# Fitting a nanobody to a Moritella STAS/SEC14 domain-containing protein

The surface this nanobody covers is largely hydrophobic, formed by helices together with a few strand and loop residues. It belongs to a STAS/SEC14 domain-containing protein from Moritella. All structures and outcomes here come from computation, and none has been measured.

Target: MITIINLSEANLFINLSKTITHSDYENVLEPVINDILKQHSQINVCVIFADDFSGLEFHALIDDAMMGIKYWQYWHKIALVSEPKWLHSIATAIEAINPITVETFSTILQAELWFNEEEYF

Starting nanobody: QVQLQESGGGLVQAGGSLRLTCALSERIFSISILGWFRQPPGKEREFVASLSVRDGSTHYTDSVKGRFTISRDNAENTLYLQMNSLKTEDTAVYYCAAIRDGGVLAMFGGVYWGQGTQVTVSS

This is the structural model for those sequences.
């Protein structure tokens, strides 16, 4: 299940719980991204991994990959928020690519501060 | 620098067969899924077939089930797509892909893509 926790300007906060489905991409995530792109040219996304997160169903895995093709030019900062027990397995799967910056955080607040960093430095 | 490279595309008559080959760079790591995607003329890229690195399980889009077979050769570090009973609807640019571990992160650049190879099926 993908749940929109918060949206402020181009800063999108999503929670991942249980098994992620095709409907989560089609009916929740993609519509919100398209709405942001009406007013912004780049998107910051914070992904929160809930304790009960169990992965993606097969169609959702494909949807996730296809969104990378469709939206890759719009990603700016990607924050990953997980409890310490999740961070190791997530971090080994992440590789930074230009122009996208990917960072991991223990808290949503840290991710939010990071998204706003360029305005205050 | 090419990390995945497809070959084996071409022109073929309907009912014919082709075998696509994808050479995988040893620099590709942390892979959970190997797959084939295609982009028909004027359409978005679509899923064709996948193979799980961990357990070897396969998945196919309905339109190719029973006609296409995905396989790999670990010794050659190569992914294959055997395409039999080809139809004109199979005309597309075919891409191999390697999806990294971490699932949901593929949309943020967790997929290695090849350059594509053209398959054209004439009636």
């Amino acid at each position: 299940m993908i749940t929109i926790i918060n949206l402020s300007e181009a800063n999108l906060f999503i929670n991942l719980s249980k098994t992620i489905t095709h409907s989560d991409y089609e009916n929740v995530l993609e519509p919100v991204i398209n709405d942001i792109l009406k007013q912004h040219s780049q998107i910051n996304v914070c992904v929160i991994f809930a304790d009960d997160f169990s992965g993606l169903e097969f169609h959702a895995l494909i949807d996730d990959a296809m969104m990378g093709i469709k939206y890759w030019q719009y990603w700016h900062k990607i924050a990953l928020v997980s409890e310490p027990k999740w961070l190791h397995s997530i971090a080994t799967a992440i590789e930074a690519i230009n122009p996208i910056t990917v960072e991991t955080f223990s808290t949503i607040l840290q991710a939010e501060l990071w998204f706003n960093e360029e305005e205050y430095f | 620098q090419v990390q995945l490279q497809e070959s084996g595309g071409g022109l073929v008559q309907a009912g014919g067969s082709l075998r696509l080959t994808c050479a995988l760079s040893e620099r590709i790591f942390s892979i959970s899924i190997l797959g084939w995607f295609r982009q028909p003329p004027g359409k978005e890229r679509e899923f064709v077939a996948s193979l799980s690195v961990r357990d070897g399980s396969t998945h196919y889009t309905d339109s190719v089930k029973g006609r296409f077979t995905i396989s790999r050769d670990n010794a050659e570090n190569t992914l294959y797509l055997q395409m039999n009973s080809l139809k004109t609807e199979d005309t597309a640019v075919y891409y191999c892909a390697a999806i990294r571990d971490g699932g949901v992160l593929a949309m943020f650049g967790g997929v290695y893509w090849g350059q594509g190879t053209q398959v054209t099926v004439s009636s």

Numbering runs sequentially along each chain and follows no antibody scheme. Each mutant is built on the best design so far, the template, and compared with it.

## S50F+V104R+F108V

Engineered into the starting design, S50F+V104R+F108V is predicted to loosen binding greatly. In the template, binder Ser50 touches target Phe58, while in CDR3 Val104 meets target Phe49 and Leu56, and Phe108 nestles against target Val45, Val47, Trp75 and Ile78. The mutant cannot be placed reliably. Adding a charge and removing a ring could both hurt in such greasy surroundings.

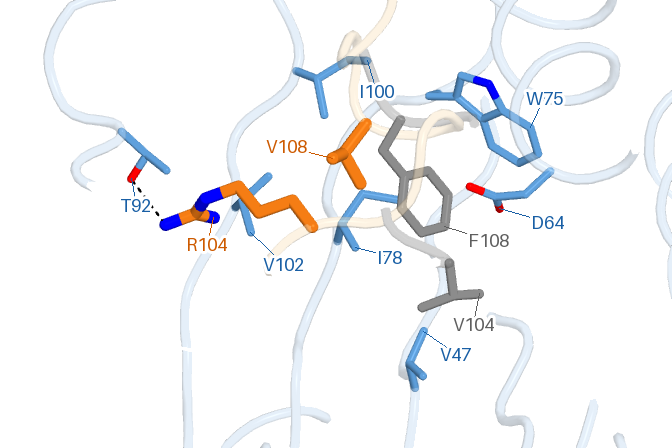
F108V and V104R, with old side chains gray, new ones orange, and target residues including Val47, Asp64 and Trp75 blue. Here and below, any dashes link polar atoms that lie close in one sampled model; the text counts only contacts that most of the models share.

## R100K+F108L

Taken as a pair, R100K+F108L is expected to bind far less tightly than the template. Binder Arg100 only grazes target Ala93 and Ile94, so suspicion falls on position 108, where leucine stays hydrophobic but lacks the broad aromatic face. There is no dependable model to confirm this.

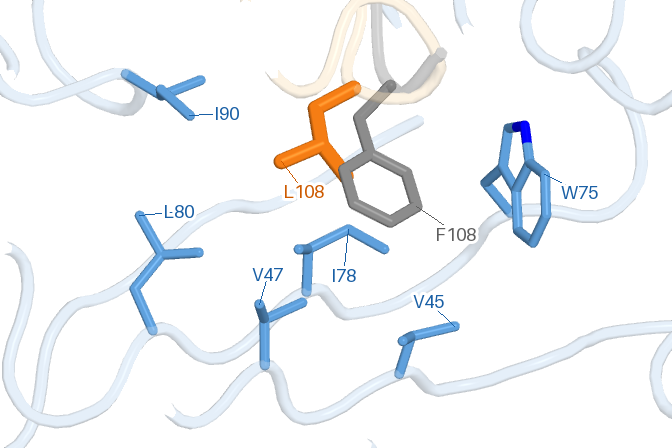
F108L among target Val45, Val47, Trp75 and Ile78.

## I33F+F108Y+Y112F

The set I33F+F108Y+Y112F falls far short of the template in the prediction and yields no trustworthy complex. Binder Ile33 and Tyr112 have no consistent contacts to lose. Tyrosine at 108 would bring a hydroxyl among nonpolar target side chains, a plausible cost.

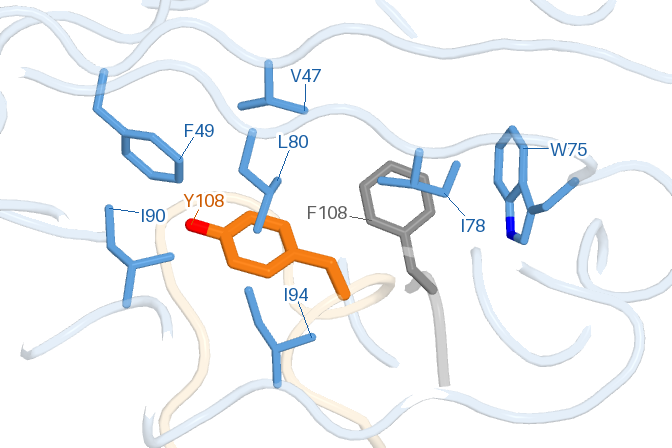
F108Y, laid onto the template's pose, near target Val47, Phe49, Trp75 and Ile78.

## I33T+S50T+M107L

Following I33T+S50T+M107L, the nanobody is predicted to bind about as tightly as the template, which stays. Binder Thr50 still touches target Phe58, and Thr33 picks up target Leu61. Like the methionine, binder Leu107 contacts target Met67 and hydrogen-bonds through its backbone to target Asp64 and Trp75, although it no longer reaches target Leu29. Keeping those bonds may explain the tolerance.

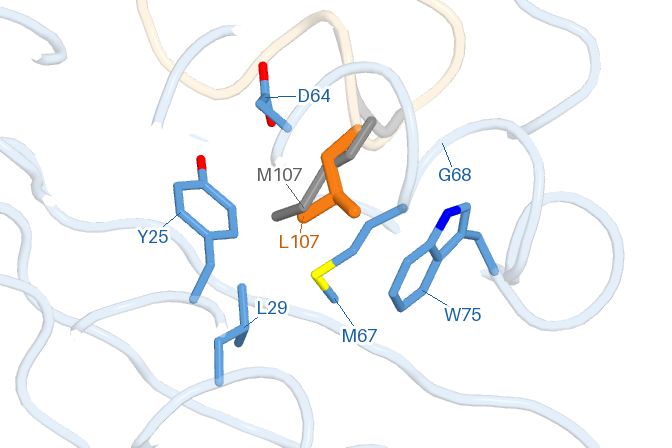
M107L beside target Leu29, Asp64, Met67 and Trp75.

## H59V+I99L+G102M

The H59V+I99L+G102M mutant is one to drop, with weaker predicted binding. Binder Val59 keeps the histidine's contact with target Phe58, while Leu99 and Met102 settle against target Ala65 and Ile94, respectively. However, binder Met107 loses its backbone-to-backbone hydrogen bond with target Asp64, and binder Ser50 and Ala106 lose packing. Those losses may outweigh the added hydrophobic contact.

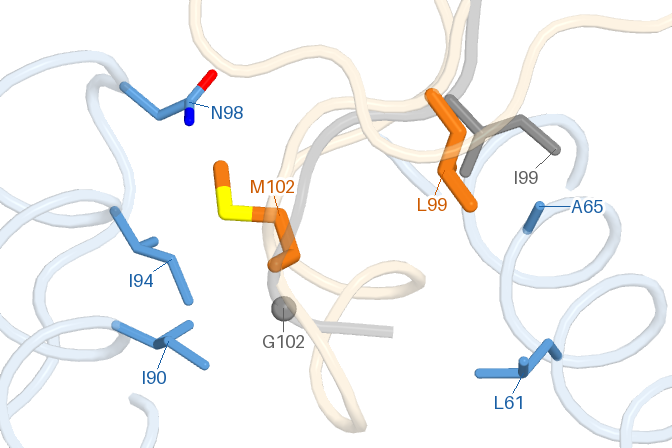
G102M and I99L near target Leu61, Ala65 and Ile94, with the old binder laid onto the new pose.

## G56D+G103F+M107F

Computationally, the binder carrying G56D+G103F+M107F compares very unfavorably with the template and finds no convincing fit. Binder Gly56 has no steady contact, and Gly103 only brushes target Leu56, Leu61 and Asp64. Rigid rings replacing Gly103 and the flexible Met107 might crowd CDR3 where it meets target Asp64.

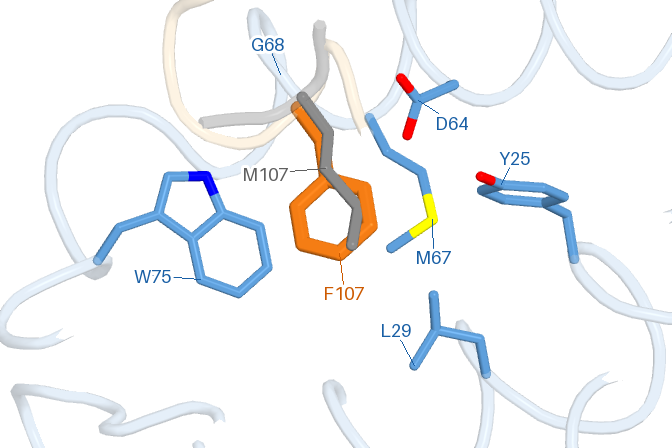
M107F beside target Tyr25, Leu29, Asp64 and Met67.

## L105A+F108Y

Built into the template, L105A+F108Y loosens predicted binding. Binder Ala105 gives up the leucine's contacts with target Leu80 and Ile94 and makes a backbone hydrogen bond to target Asp64, which binder Met107 releases. Binder Tyr108 keeps target Ile78 but trades the phenylalanine's other partners for target Ile90 and Val102. The loop appears to reseat itself less favorably.

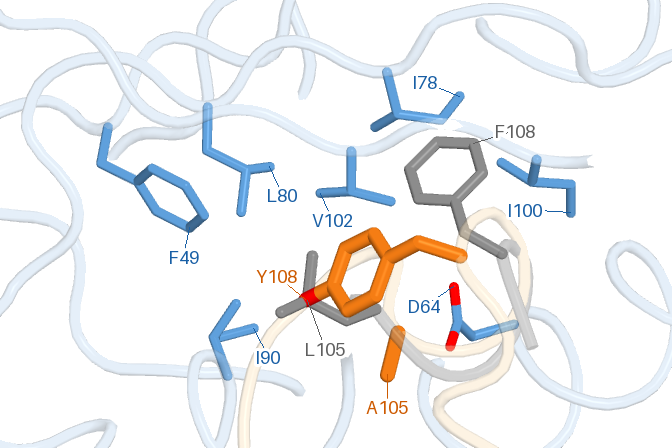
F108Y and L105A with target Asp64, Ile78, Ile90 and Val102.

## S50M+L105M

On its own, the S50M+L105M mutant is expected to bind less tightly than the template. Binder position 50 exchanges target Phe58 for Ile62 and Met66, and binder Met105 holds target Ile94 but loses Leu80. Either loss could matter, as could the cost of ordering two flexible side chains.

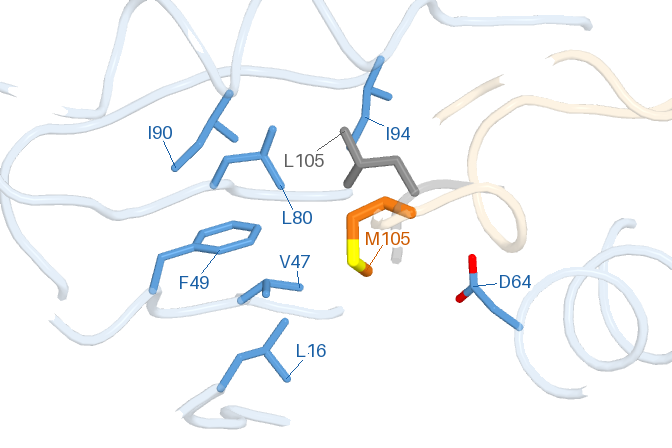
L105M near target Leu80, Ile90 and Ile94.

## F108W+G109N

The combination F108W+G109N underperforms the template by a wide computed margin, leaving its placement uncertain. Tryptophan may be too large for the pocket that holds binder Phe108. Binder Gly109 scarcely touches target Ile97, but replacing it could restrict the neighboring backbone.

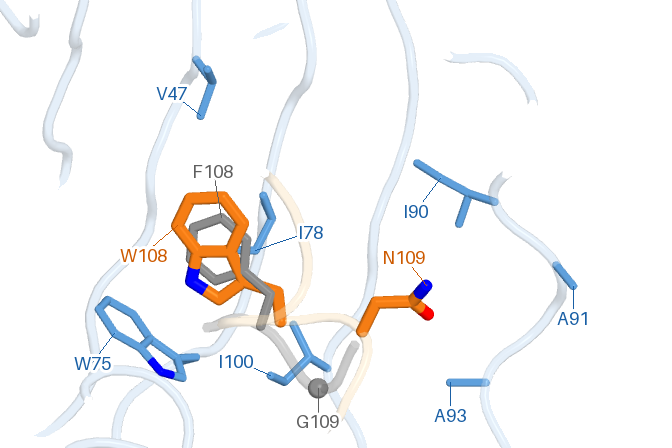
F108W and G109N with target Val47, Trp75, Ile78 and Ala93.

## F29N+F108Y

After F29N+F108Y, the nanobody is predicted to bind much less tightly, and no reliable complex emerges. Binder Phe29 in CDR1 makes no lasting target contact. Three different mutants containing Tyr108 have now lost ground, which suggests that the hydroxyl suits this pocket poorly, though none isolates it.

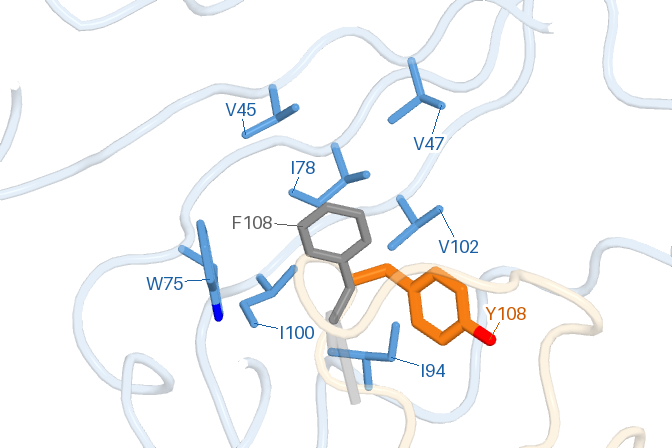
F108Y among target Val45, Val47, Trp75 and Ile78.

## H59I+L105N

The H59I+L105N mutant is set aside, as its modelled binding is weaker. Binder Ile59 still meets target Phe58, but the short, polar Asn105 merely skims target Asp64 and Ile90, where leucine lay against target Leu80 and Ile94. The backbone-to-backbone bond from binder Met107 to target Asp64 also disappears, and new contacts around target Phe58 apparently fail to compensate.

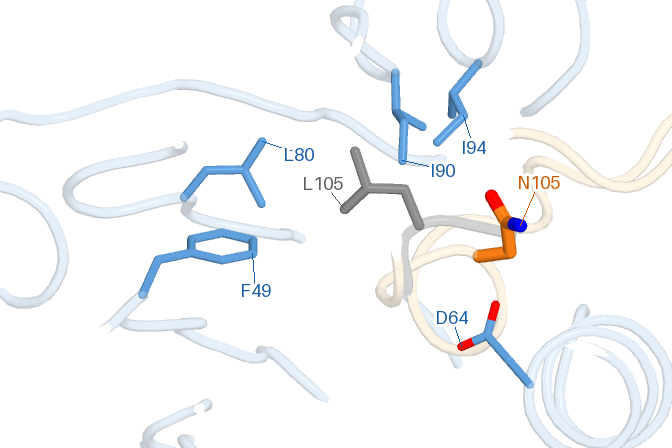
L105N near target Asp64, Leu80, Ile90 and Ile94.

## G102N+V104I+L105E

In the calculations, the binder carrying G102N+V104I+L105E compares favorably with the starting design and becomes the template. Binder Ile104 keeps target Leu56 and exchanges Phe49 for the target's strand residues Leu16 and Val47, so its extra carbon may fill the space better. Binder Glu105 rests against target Ile90 and Ile94, presumably through its methylenes, while Asn102 only grazes target Phe53 and Trp86. Credit belongs to the three changes as a set.

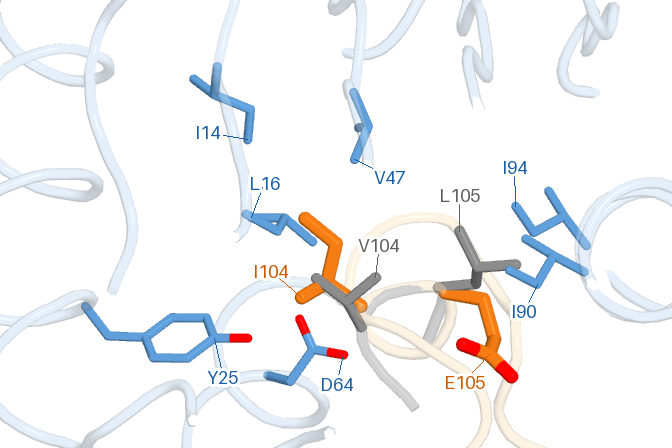
V104I and L105E with target Leu16, Val47, Ile90 and Ile94.

## R100M+G109L

Introduced into this new template, R100M+G109L is predicted to weaken binding. Binder Met100 stays against target Ala93 but cannot make the arginine's hydrogen bond to the backbone of target Ser89. Binder Leu109 gains target Ile94 just as binder Glu105 loses it, so the added bulk may simply displace an existing contact.

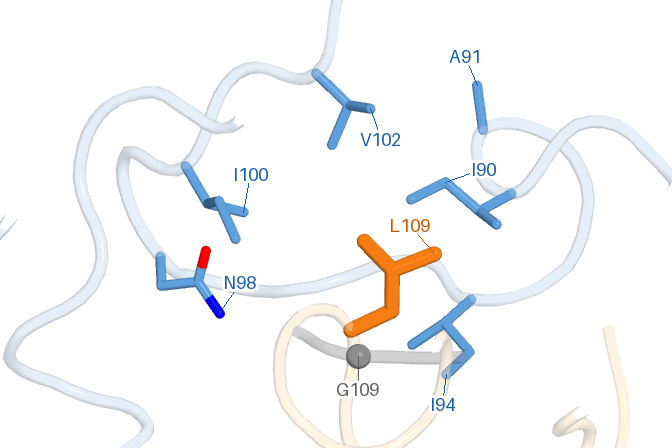
G109L near target Ile90, Ile94 and Asn98.

## F29S+S50F

Taken together, F29S+S50F is expected to bind more tightly than the template, and both changes are carried forward. Where serine touched only target Phe58, binder Phe50 spans target Phe58, Leu61 and Ile62, a nonpolar patch well suited to a ring. Binder Asp101 also gains a hydrogen bond to target Ser89. Binder position 29 stays off the interface, making Phe50 the likelier contributor. The poor showing of S50F+V104R+F108V therefore probably comes from its CDR3 changes.

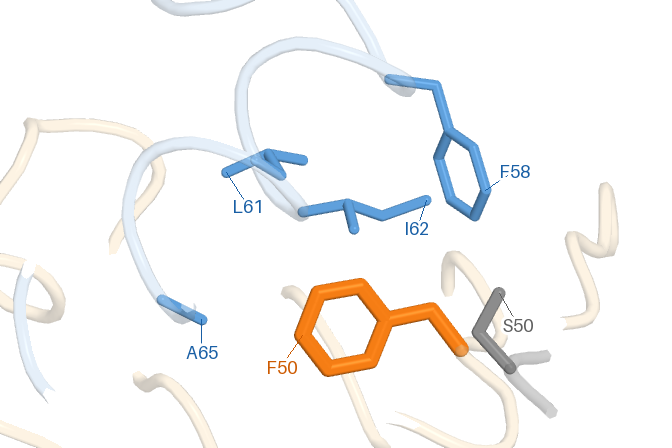
S50F against target Phe58, Leu61, Ile62 and Ala65.

## L51Y+F108D

The pair L51Y+F108D ranks far below the template in predicted binding, with no credible bound arrangement. Binder Leu51 hardly touches target Phe58, whereas Phe108 now adds target Ile94 to its original partners. Burying a short, charged aspartate among them would probably carry a heavy desolvation cost.

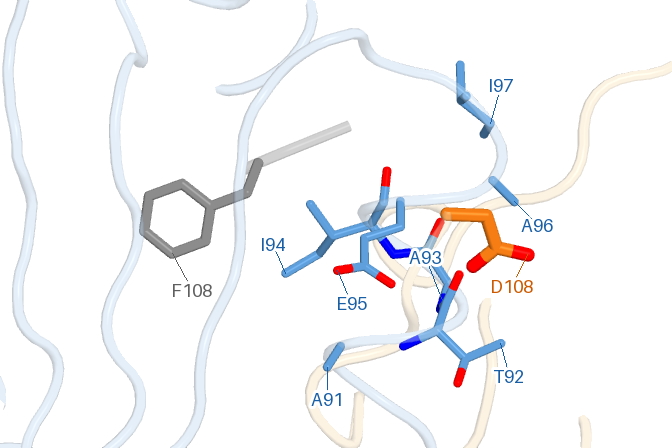
F108D, laid onto the template's pose, near target Ala93, Ile94 and Ile97.

## N102G+G103N

Following N102G+G103N, the nanobody is predicted to bind more tightly, and this mutant becomes the template. In effect, the asparagine moves one step along CDR3. At 102 it hydrogen-bonded to the backbone of target Leu56 and touched Leu61; at 103 it lies against target Phe53, Trp86 and Ile90, which glycine only brushed. That packing may outweigh the lost bond, and Gly102 may help the loop bend.

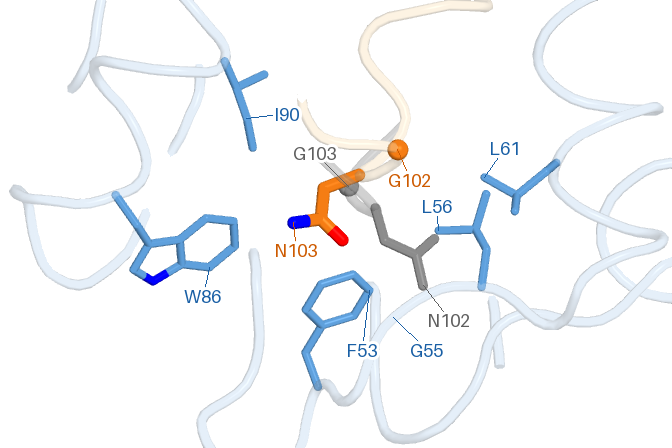
G103N and N102G with target Phe53, Leu56, Trp86 and Ile90.

## A106Y+V111M

The A106Y+V111M mutant is discarded, with far poorer computed binding and no well-defined complex. Binder Ala106 sits against target Asp64 and Ala65 and hydrogen-bonds to that aspartate through its backbone, so tyrosine probably lacks room. Binder Val111 only skims target Ile97, though its replacement could also contribute.

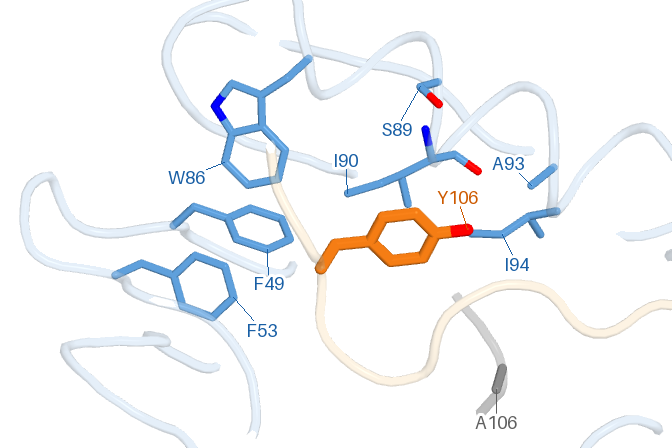
A106Y, laid onto the template's pose, near target Phe49, Phe53, Trp86 and Ile90.

## F50S+E105L

As modelled, the binder carrying F50S+E105L fares far worse than the template. Both changes restore starting residues, and the nanobody shifts on the target. Binder Ser50 keeps target Phe58 but loses Leu61 and Ile62, while binder Asp101 and Asn103 let go of target Ser89 and Phe53, respectively. Binder Leu105 actually adds target Ile90 to Ile94, so the contacts point toward the missing ring, without proving it responsible.

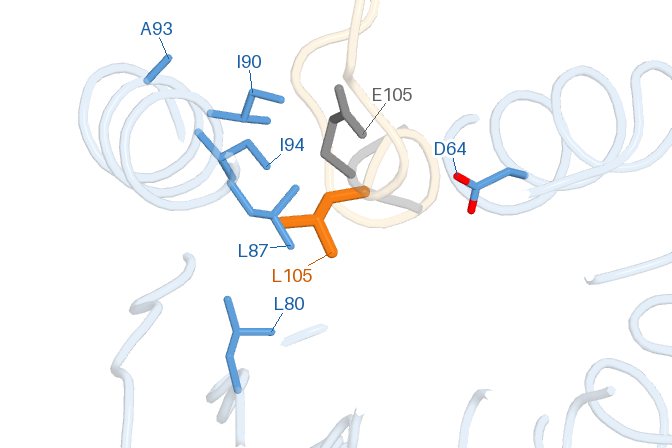
E105L near target Leu80, Ile90 and Ile94.

## The design carrying F29S+S50F+G103N+V104I+L105E

The best design overall is the template left by N102G+G103N, with position 102 back at its original glycine. Its predicted binding is far better than that of the starting nanobody, and its interface is modelled with confidence.

Final nanobody: QVQLQESGGGLVQAGGSLRLTCALSERISSISILGWFRQPPGKEREFVAFLSVRDGSTHYTDSVKGRFTISRDNAENTLYLQMNSLKTEDTAVYYCAAIRDGNIEAMFGGVYWGQGTQVTVSS

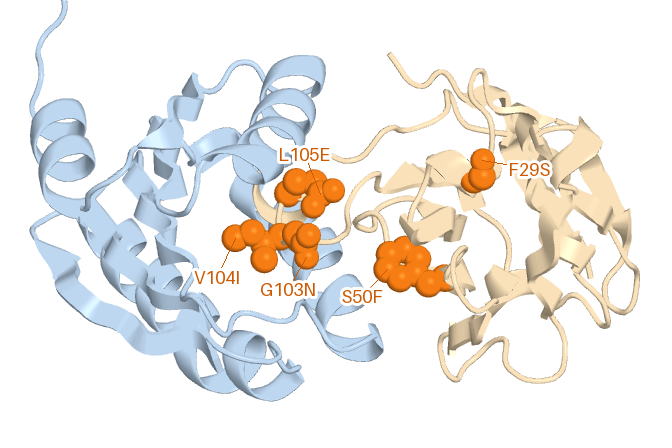
The whole final complex, with the target pale blue, the binder pale orange and side chains that differ from the start as orange spheres.

## What this target wants from a binder

The predictions favor a CDR3 that reaches the target's hydrophobic strands while its backbone holds target Asp64. Binder position 108 is best left as phenylalanine, against target Val45, Val47, Trp75, Ile78 and Ile94: every mutant replacing it does worse, although each carries other changes too. The hydrogen bonds to target Asp64 come from binder positions 106 and 107, where the favored side chains are a small alanine and a methionine, with leucine apparently tolerated at 107.

Earlier in the loop, the favored combination is Gly102, Asn103 against the target's aromatic rings, a branched hydrophobic Ile104, and Glu105 alongside target Ile94. The contacts do not explain any benefit from the glutamate's charge. Outside CDR3, the models prefer an aromatic ring at binder position 50 over target Phe58, Leu61 and Ile62, while framework residues Phe37, Phe47 and Trp113 cover the helical surface from target Ile62 to Ile69.

The predictions argue against polarity or a change of size at binder position 108, bulky rings at 103, 106 or 107, short side chains at 105, and replacing Gly109. They also caution against gaining hydrophobic contact at the expense of the backbone hydrogen bonds to target Asp64.